# Designing a minibinder against a Burkholderiaceae ATPase

A tyrosine on one of the target's strands lies within this binding site, with a histidine and an arginine on a helix nearby. The target is an ATPase from Burkholderiaceae, possibly just one domain of it, and the binder has 80 residues.

Target sequence: MRRKLHEPTVCPGCGAVFSAGRWQWIARPDGARERQCGACRRSAEKMPAGYLHIDGPFAAEHWTELLQLLRSREEQARTAHPMQRIMSIDTDGGATVITTTDVHLARNLGSALKSAYRGSLDLKYSPDAQLVRAHWRR

Starting binder: EKWMSSEGIKLYESLYDIYEKYDKTGEFDEELAKELKEKYSKEKFLEILEILKNYLEDYKDYYDEKIEKLFKRIEEIANQ

A model of the two together, with the target as the first chain:
């Protein structure tokens, strides 16, 4: 169930402002109410909406290059959609798991890897859990 | 089940493509929407569309009139 947020509202954790029906990166308006945004809440509660699993010999050998692309795409996504953020990046034994505050960010990062480097991308959606798992392998 | 079926994922990705094009360019891909309406049952089409709407509303804030207009146009095609 969704409820309309007061406009303007600012997230005290990240400074995003809810106005004109969406979160935006604009200067804090006078009289804004404060409310933690969904992205900050998910980060604080460690409740990812998206997972991107990355593995394979190419991924292991080229990790620094892949990470640079992923960070660039996150920056672009976050600018247009303030609620889309990477939460964590954990690499172990040549395999990496990235968590995101937004289901589509994980999906879009996986798609960017496939577009730039080919390989295989598998997507799994769990609507009841509000989760997406993307798995890119090369 | 917990996970969306492979058929459901294919439909979801196509509906997401319609949404993304509209969000970025303002262009409604009506031709693709009509193709999907013919390829899938009305029940499956509307089920997957509702899942997409719920994912977007949770993460983009749920009161975006431009996106609501898009979904109404898609629903109208499903009901033709």
């Amino acid at each position: 169930m969704r409820r309309k947020l007061h406009e303007p509202t600012v997230c005290p954790g990240c400074g995003a402002v809810f106005s004109a029906g969406r979160w935006q990166w604009i200067a804090r308006p006078d009289g804004a109410r404060e409310r933690q945004c969904g992205a900050c809440r998910r980060s604080a509660e460690k409740m990812p909406a998206g997972y991107l699993h990355i593995d394979g010999p190419f991924a292991a050998e080229h990790w620094t290059e892949l990470l640079q692309l992923l960070r660039s795409r996150e920056e672009q996504a976050r600018t247009a959609h303030p609620m889309q953020r990477i939460m964590s990046i954990d690499t172990d034994g040549g395999a990496t798991v990235i968590t995101t505050t937004d289901v589509h960010l994980a999906r879009n990062l996986g798609s960017a890897l496939k577009s730039a480097y080919r390989g295989s991308l598998d997507l799994k959606y769990s609507p009841d859990a509000q989760l997406v798992r993307a798995h890119w392998r090369r | 089940e917990k996970w969306m079926s492979s058929e459901g994922i294919k439909l979801y990705e196509s509906l997401y493509d319609i949404y993304e094009k509209y969000d970025k360019t303002g262009e409604f891909d009506e031709e693709l929407a009509k193709e999907l309406k013919e390829k899938y049952s009305k029940e499956k089409f509307l089920e997957i569309l509702e899942i997409l709407k719920n994912y977007l509303e949770d993460y983009k804030d749920y009161y975006d009139e431009k996106i609501e207009k898009l979904f109404k146009r898609i629903e109208e095609i499903a009901n033709q």

Every structure and binding outcome here comes from computation, with no experimental measurement. Each variant is compared with the reference, the best design up to that point. Replacements are always in the binder.

## Arginine in place of Tyr59, leucine in place of Tyr62

Tyr59, in the binder's third helix, packs against and hydrogen-bonds to target Arg42. Loop residue Tyr62 only grazes the target. What happens when both rings go?

Prediction: Binding is essentially unchanged, and the reference stays. Arg59 forms a salt bridge with target Asp102, while Leu62 makes no lasting contact. The new charge pair may offset what is lost.

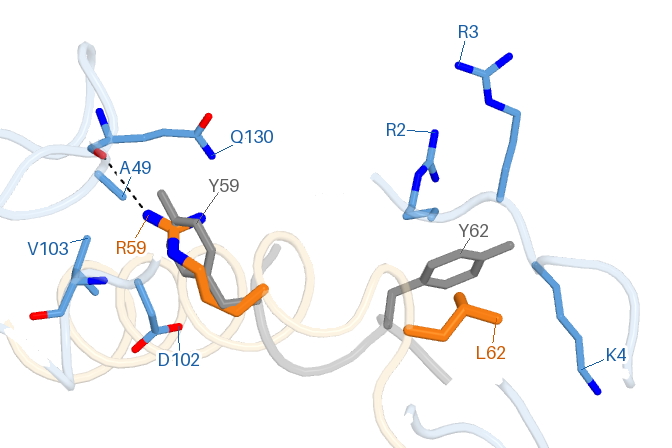
Arginine in place of Tyr59 and leucine in place of Tyr62 near target Arg2 and Asp102, with old side chains gray, new ones orange and target residues blue. The close-ups each come from a single predicted structure, whose polar contacts are dashed; the text counts only contacts that most of the models share.

## Glutamate in place of Tyr55, phenylalanine in place of Tyr62

Tyr55, in the third helix, packs against target Val103, Tyr125 and Gln130 and hydrogen-bonds to the backbone of Ser126 and Leu131. Tyr62 makes only glancing contact. How does this pair fare?

Prediction: The variant is far less likely to bind, by the model, and finds no reliable placement. The better-connected Tyr55 is the likelier loss, though this pair cannot establish that.

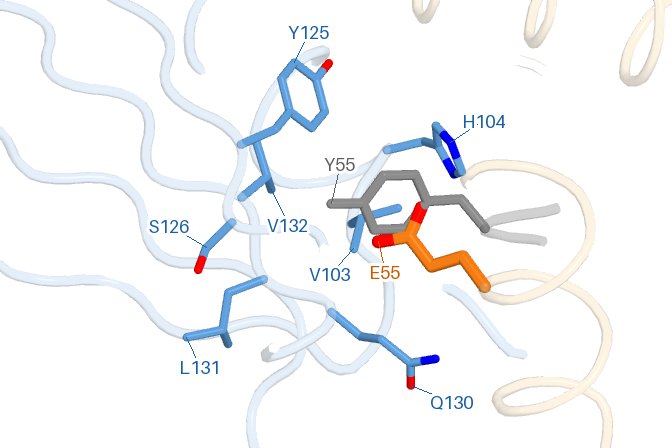
Glutamate in place of Tyr55, with target Val103, Tyr125 and Gln130.

## Lysine in place of Tyr12, tyrosine in place of Glu57

Tyr12, in the first helix, hydrogen-bonds to target His104 and rests on Tyr125. Glu57, in the third, lies against target Arg2. What follows from these replacements?

Prediction: Predicted binding is weaker. Lys12 touches target Tyr125 and Ala129 but lacks the His104 bond, Tyr57 hardly reaches the target, and the binder shifts. The ring at 12 may help set the orientation, but either replacement could contribute.

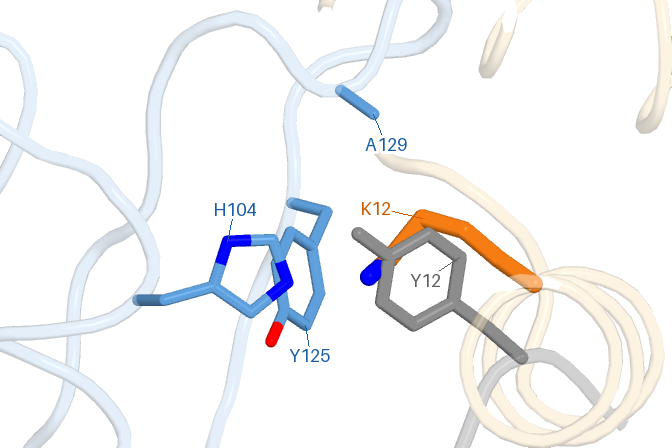
Lysine in place of Tyr12, with target His104, Tyr125 and Ala129.

## Valine in place of Glu13

Glu13, in the first helix, forms a salt bridge with target Arg107, packs against Leu123 and hydrogen-bonds to Tyr125. What does a small nonpolar residue do here?

Prediction: The variant is predicted to bind worse. Val13 touches only target Arg107. It apparently gives up the polar bonds without reaching far enough to repay them in packing.

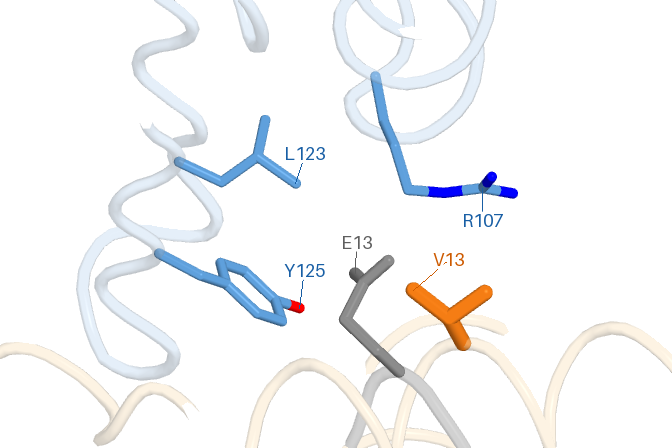
Valine in place of Glu13, with target Arg107, Leu123 and Tyr125.

## Phenylalanine in place of Ile9

Ile9, in the first helix, packs against target Tyr125. How does a larger hydrophobic side chain compare?

Prediction: The replacement is predicted to be severely damaging, with no dependable binding arrangement. The rigid ring may be too bulky for the space beside the target strand.

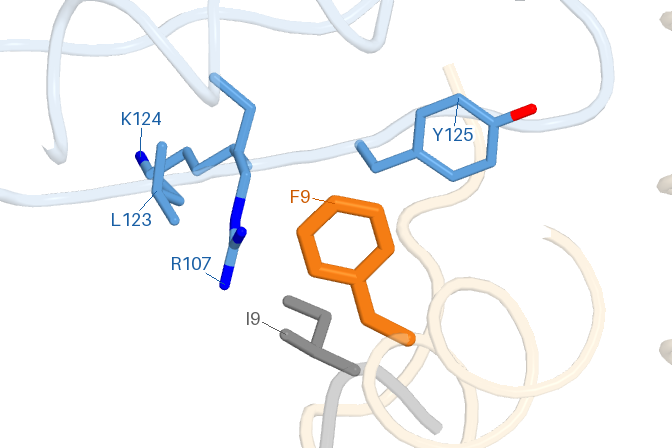
Phenylalanine in place of Ile9, with target Leu123, Lys124 and Tyr125.

## Glutamate in place of Met4, lysine in place of Tyr55

Met4, in the binder's opening loop, packs against target Tyr125 and shares a backbone hydrogen bond with it. Tyr55 also touches that ring, along with Val103. What is the effect of charges at both positions?

Prediction: Predicted binding is far weaker, and the model cannot place the binder with confidence. Burying charges against these largely nonpolar groups is probably costly, though the separate effects are unknown.

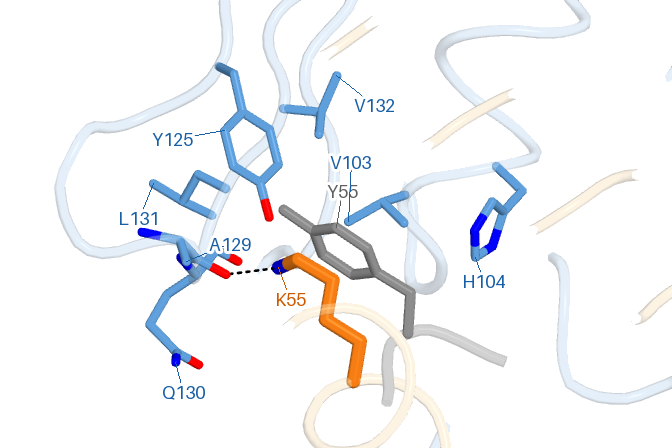
Lysine in place of Tyr55, with target Val103, Tyr125 and Leu131.

## Isoleucine in place of Glu57

Glu57 lies against target Arg2. What changes when it becomes nonpolar?

Prediction: The replacement is predicted to be tolerated, without displacing the reference. Ile57 only brushes target Arg2, and binder Asp58 now touches target Gln130. The original contact seems to matter little.

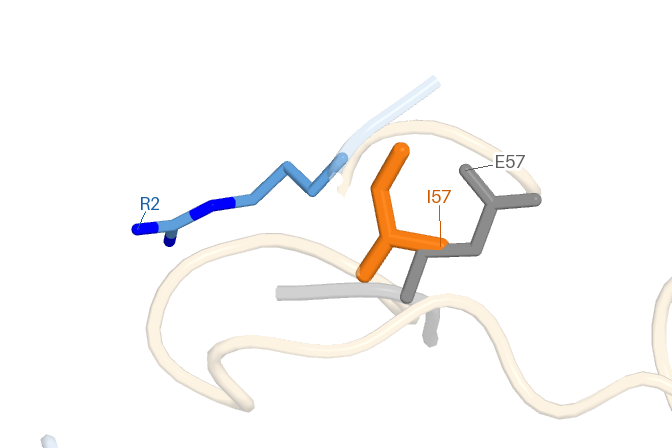
Isoleucine in place of Glu57, with target Arg2.

## Glutamate in place of Tyr55, tyrosine in place of Asp61

Tyr55 contacts the target's helix and strands, while loop residue Asp61 skims target Arg2 and Leu5. What comes of removing one ring and adding another?

Prediction: The variant is predicted to bind much worse and has no convincing placement. A ring at 61 evidently cannot make up for the replacement at 55.

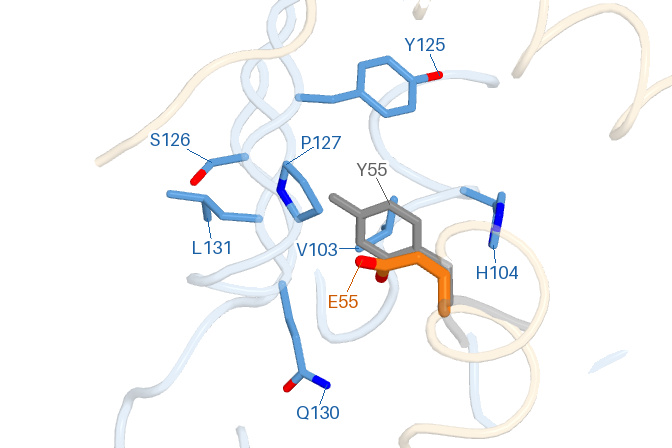
Glutamate in place of Tyr55, with target Tyr125, Ser126 and Leu131.

## Glutamate in place of Tyr55

Tyr55 combines ring packing with hydrogen bonds to the target backbone. How does this replacement fare alone?

Prediction: By the model, binding is far less likely, again without a reliable placement. This replacement is therefore enough to account for both earlier pairs containing it. Glutamate probably fails because it is shorter, charged and unable to donate a side-chain hydrogen bond.

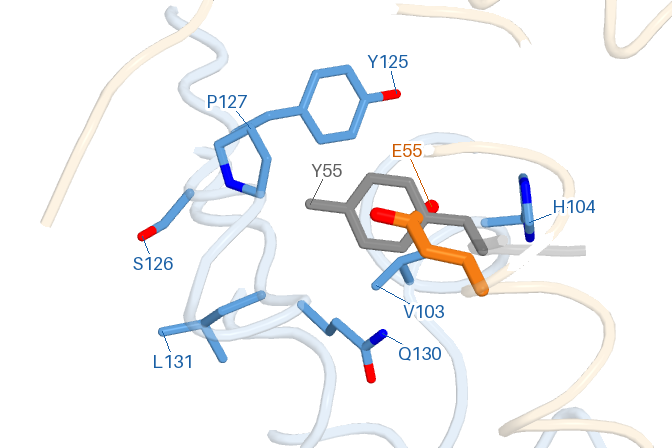
Glutamate in place of Tyr55, with target Val103, Tyr125 and Pro127.

## Phenylalanine in place of Tyr16

Tyr16, in the first helix, packs against target His104 and Arg107 and hydrogen-bonds to Asn108. What does removing its hydroxyl do?

Prediction: Predicted binding holds about level, so the reference stays. Phe16 keeps both packing contacts, and binder Glu20 picks up a hydrogen bond to target Asn108. The hydroxyl appears dispensable.

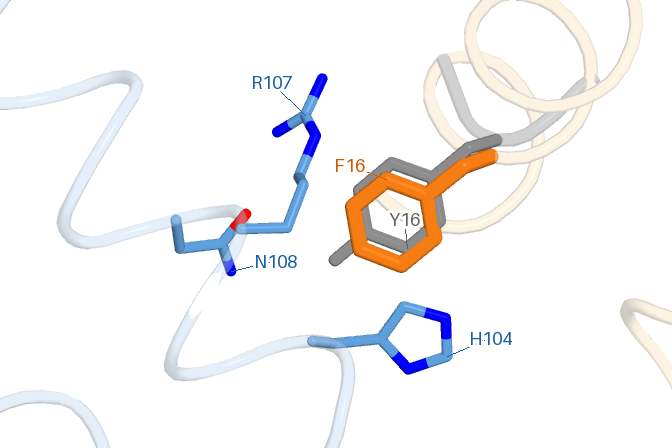
Phenylalanine in place of Tyr16, with target His104, Arg107 and Asn108.

## Phenylalanine in place of Glu13

Glu13 pairs with target Arg107 and touches Leu123 and Tyr125. How does an aromatic ring compare?

Prediction: The variant is predicted to bind far better and becomes the reference. Phe13 packs against target Val103, His104, Arg107, Leu123 and Tyr125. The binder shifts, bringing Ile9 against target Leu123 and Lys124, and Met4 against Pro127. The ring seems to fill a hollow between helix and strand that valine is too small to span, outweighing the lost salt bridge.

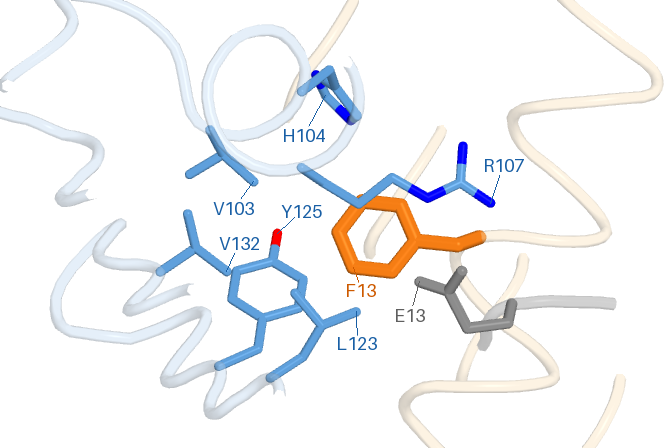
Phenylalanine in place of Glu13, with target Val103, His104, Arg107, Leu123 and Tyr125.

## Glutamate in place of Phe13, phenylalanine in place of Tyr63

Phe13 spans the target's helix and strand. Loop residue Tyr63 shares a backbone hydrogen bond with target Gly21. What do these replacements bring?

Prediction: Predicted binding is much weaker. Glu13 regains its salt bridge to target Arg107 and Phe63 touches target Arg2, but the binder shifts and the added contacts of Met4 and Ile9 vanish. Given the previous variant, losing Phe13 is the probable cause.

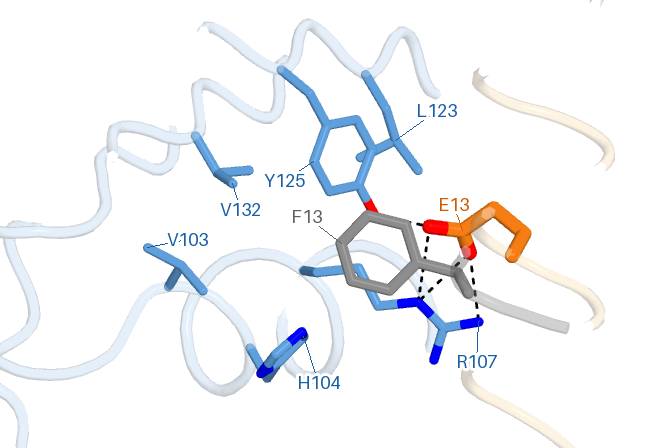
Glutamate in place of Phe13, with target Arg107, Leu123 and Tyr125.

## Leucine in place of Ile9, alanine in place of Glu20

Ile9 now lies along target Leu123, Lys124 and Tyr125. Glu20, further along the first helix, hydrogen-bonds to target Asn108. What is their combined effect?

Prediction: The pair is predicted to be very damaging. Leu9 misses target Lys124, Ala20 only grazes His81, and the binder moves, parting its Tyr12 from target His104. Isoleucine's exact shape may matter, but so may the lost hydrogen bond.

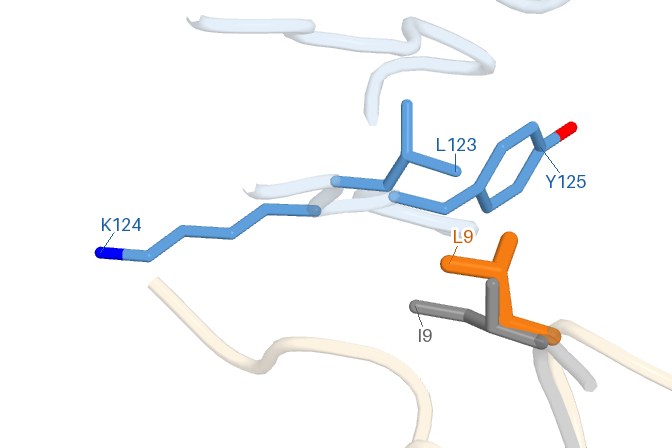
Leucine in place of Ile9, with target Leu123, Lys124 and Tyr125.

## Glutamate in place of Asp58, glutamine in place of Tyr62

Asp58, in the third helix, has no persistent target contact. Tyr62 now packs against and hydrogen-bonds to target Arg22. How does this variant compare?

Prediction: It is more likely to bind, by the model, and becomes the reference. Glu58 brushes target Arg2, Gln62 stays against Arg22, and binder Phe13 additionally reaches target Val132. These contacts do not clearly explain the gain or assign it to either replacement.

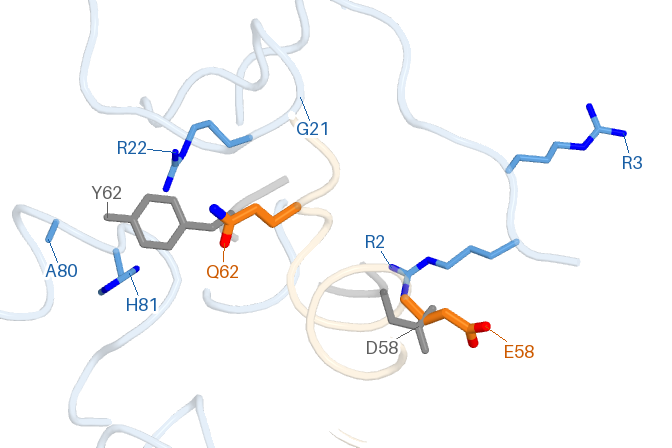
Glutamate in place of Asp58 and glutamine in place of Tyr62, with target Arg2 and Arg22.

## Threonine in place of Phe13, asparagine in place of Gln62

Phe13 contacts the target from Val103 and Arg107 across to Leu123, Tyr125 and Val132. Gln62 rests on target Arg22. What happens with smaller residues at both?

Prediction: The variant is predicted to bind far worse. Thr13 touches only target Arg107, Asn62 moves to target Phe18 and Gly21, and binder Asp17 loses its salt bridge to Arg107. An emptied hollow at 13 is the likely reason, although Asn62 may contribute.

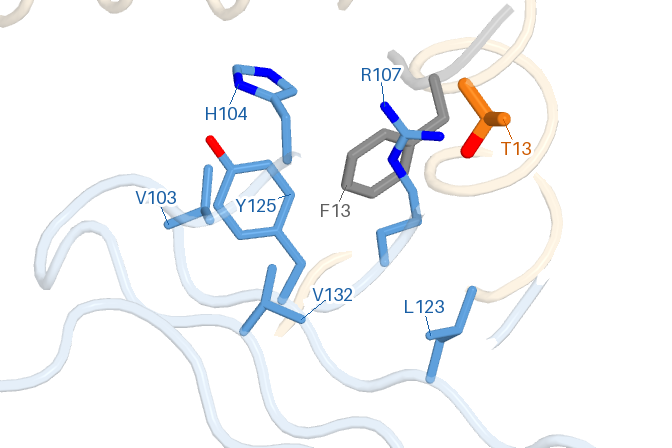
Threonine in place of Phe13, with target Arg107, Leu123, Tyr125 and Val132.

## Aspartate in place of Glu58, phenylalanine in place of Tyr63

Glu58 skims target Arg2. Tyr63 packs against target Lys4, Phe18 and Gly21 and hydrogen-bonds to the backbone of Leu5 and Gly21. What do these conservative replacements do?

Prediction: The pair is predicted to be tolerated, and the reference stays. Asp58 remains peripheral. Phe63 loses the bond to target Leu5 but keeps Phe18 and the Gly21 backbone bond, and touches Arg2 and Arg3. Neither the hydroxyl nor the longer acid seems essential.

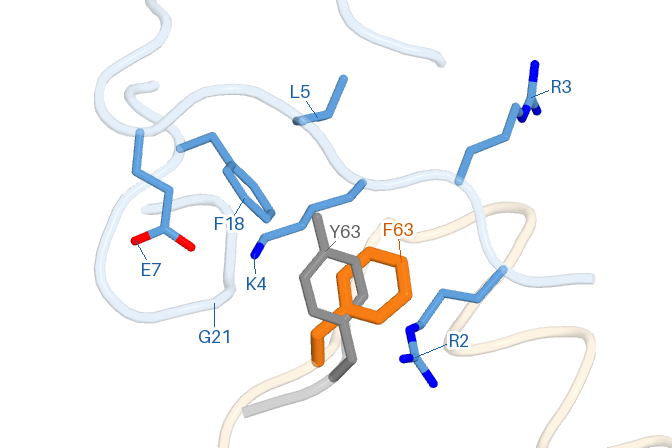
Phenylalanine in place of Tyr63, with target Leu5, Phe18 and Gly21.

## Leucine in place of Met4, isoleucine in place of Lys60

Met4 packs against target Tyr125 and Pro127 and shares a backbone bond with Tyr125. Lys60, in the third helix, touches and hydrogen-bonds to target His81. How do branched hydrophobic residues fare?

Prediction: The pair is predicted to be advantageous and becomes the reference. Leu4 keeps methionine's contacts, Ile60 packs against target Met83, and binder Trp3 gains target Leu131. Better nonpolar packing may explain this, but neither replacement is tested alone.

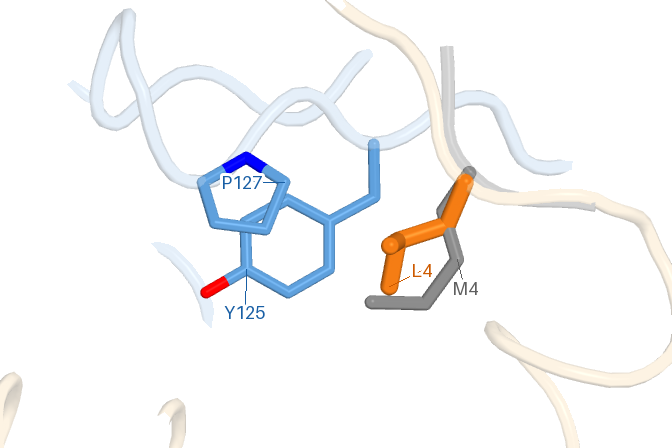
Leucine in place of Met4, with target Tyr125 and Pro127.

## What this target wants from a binder

The best design carries Leu4, Phe13, Glu58, Ile60 and Gln62, and is predicted to bind far better than the starting binder.

Final binder: EKWLSSEGIKLYFSLYDIYEKYDKTGEFDEELAKELKEKYSKEKFLEILEILKNYLEEYIDQYDEKIEKLFKRIEEIANQ

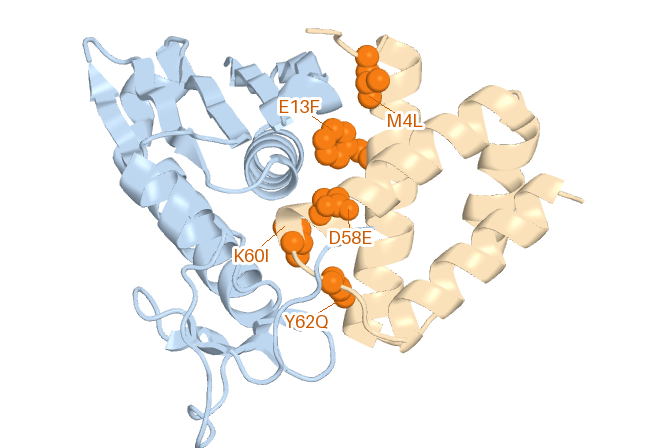
The final complex, with the target pale blue, the binder pale orange and side chains that differ from the start as orange spheres.

The predictions favor nonpolar and aromatic packing around target Tyr125 and the helix bearing His104 and Arg107. The clearest gain is phenylalanine at binder position 13, spanning helix and strand. They also favor keeping Tyr55, which finally sits against target Asp102, Val103 and His104, and Ile9 along the strand. With less direct evidence, they favor Tyr12 beside target His104, a hydrophobic residue at 4 with its backbone bonded to Tyr125, and isoleucine at 60 against Met83.

Binder positions 16 and 63 appear to accept either aromatic residue tried, and 57 to 59 and 62 allow some variation. The predictions argue against a charge at 55, a bulky ring at 9, and a small or acidic residue at 13, even one that forms a salt bridge.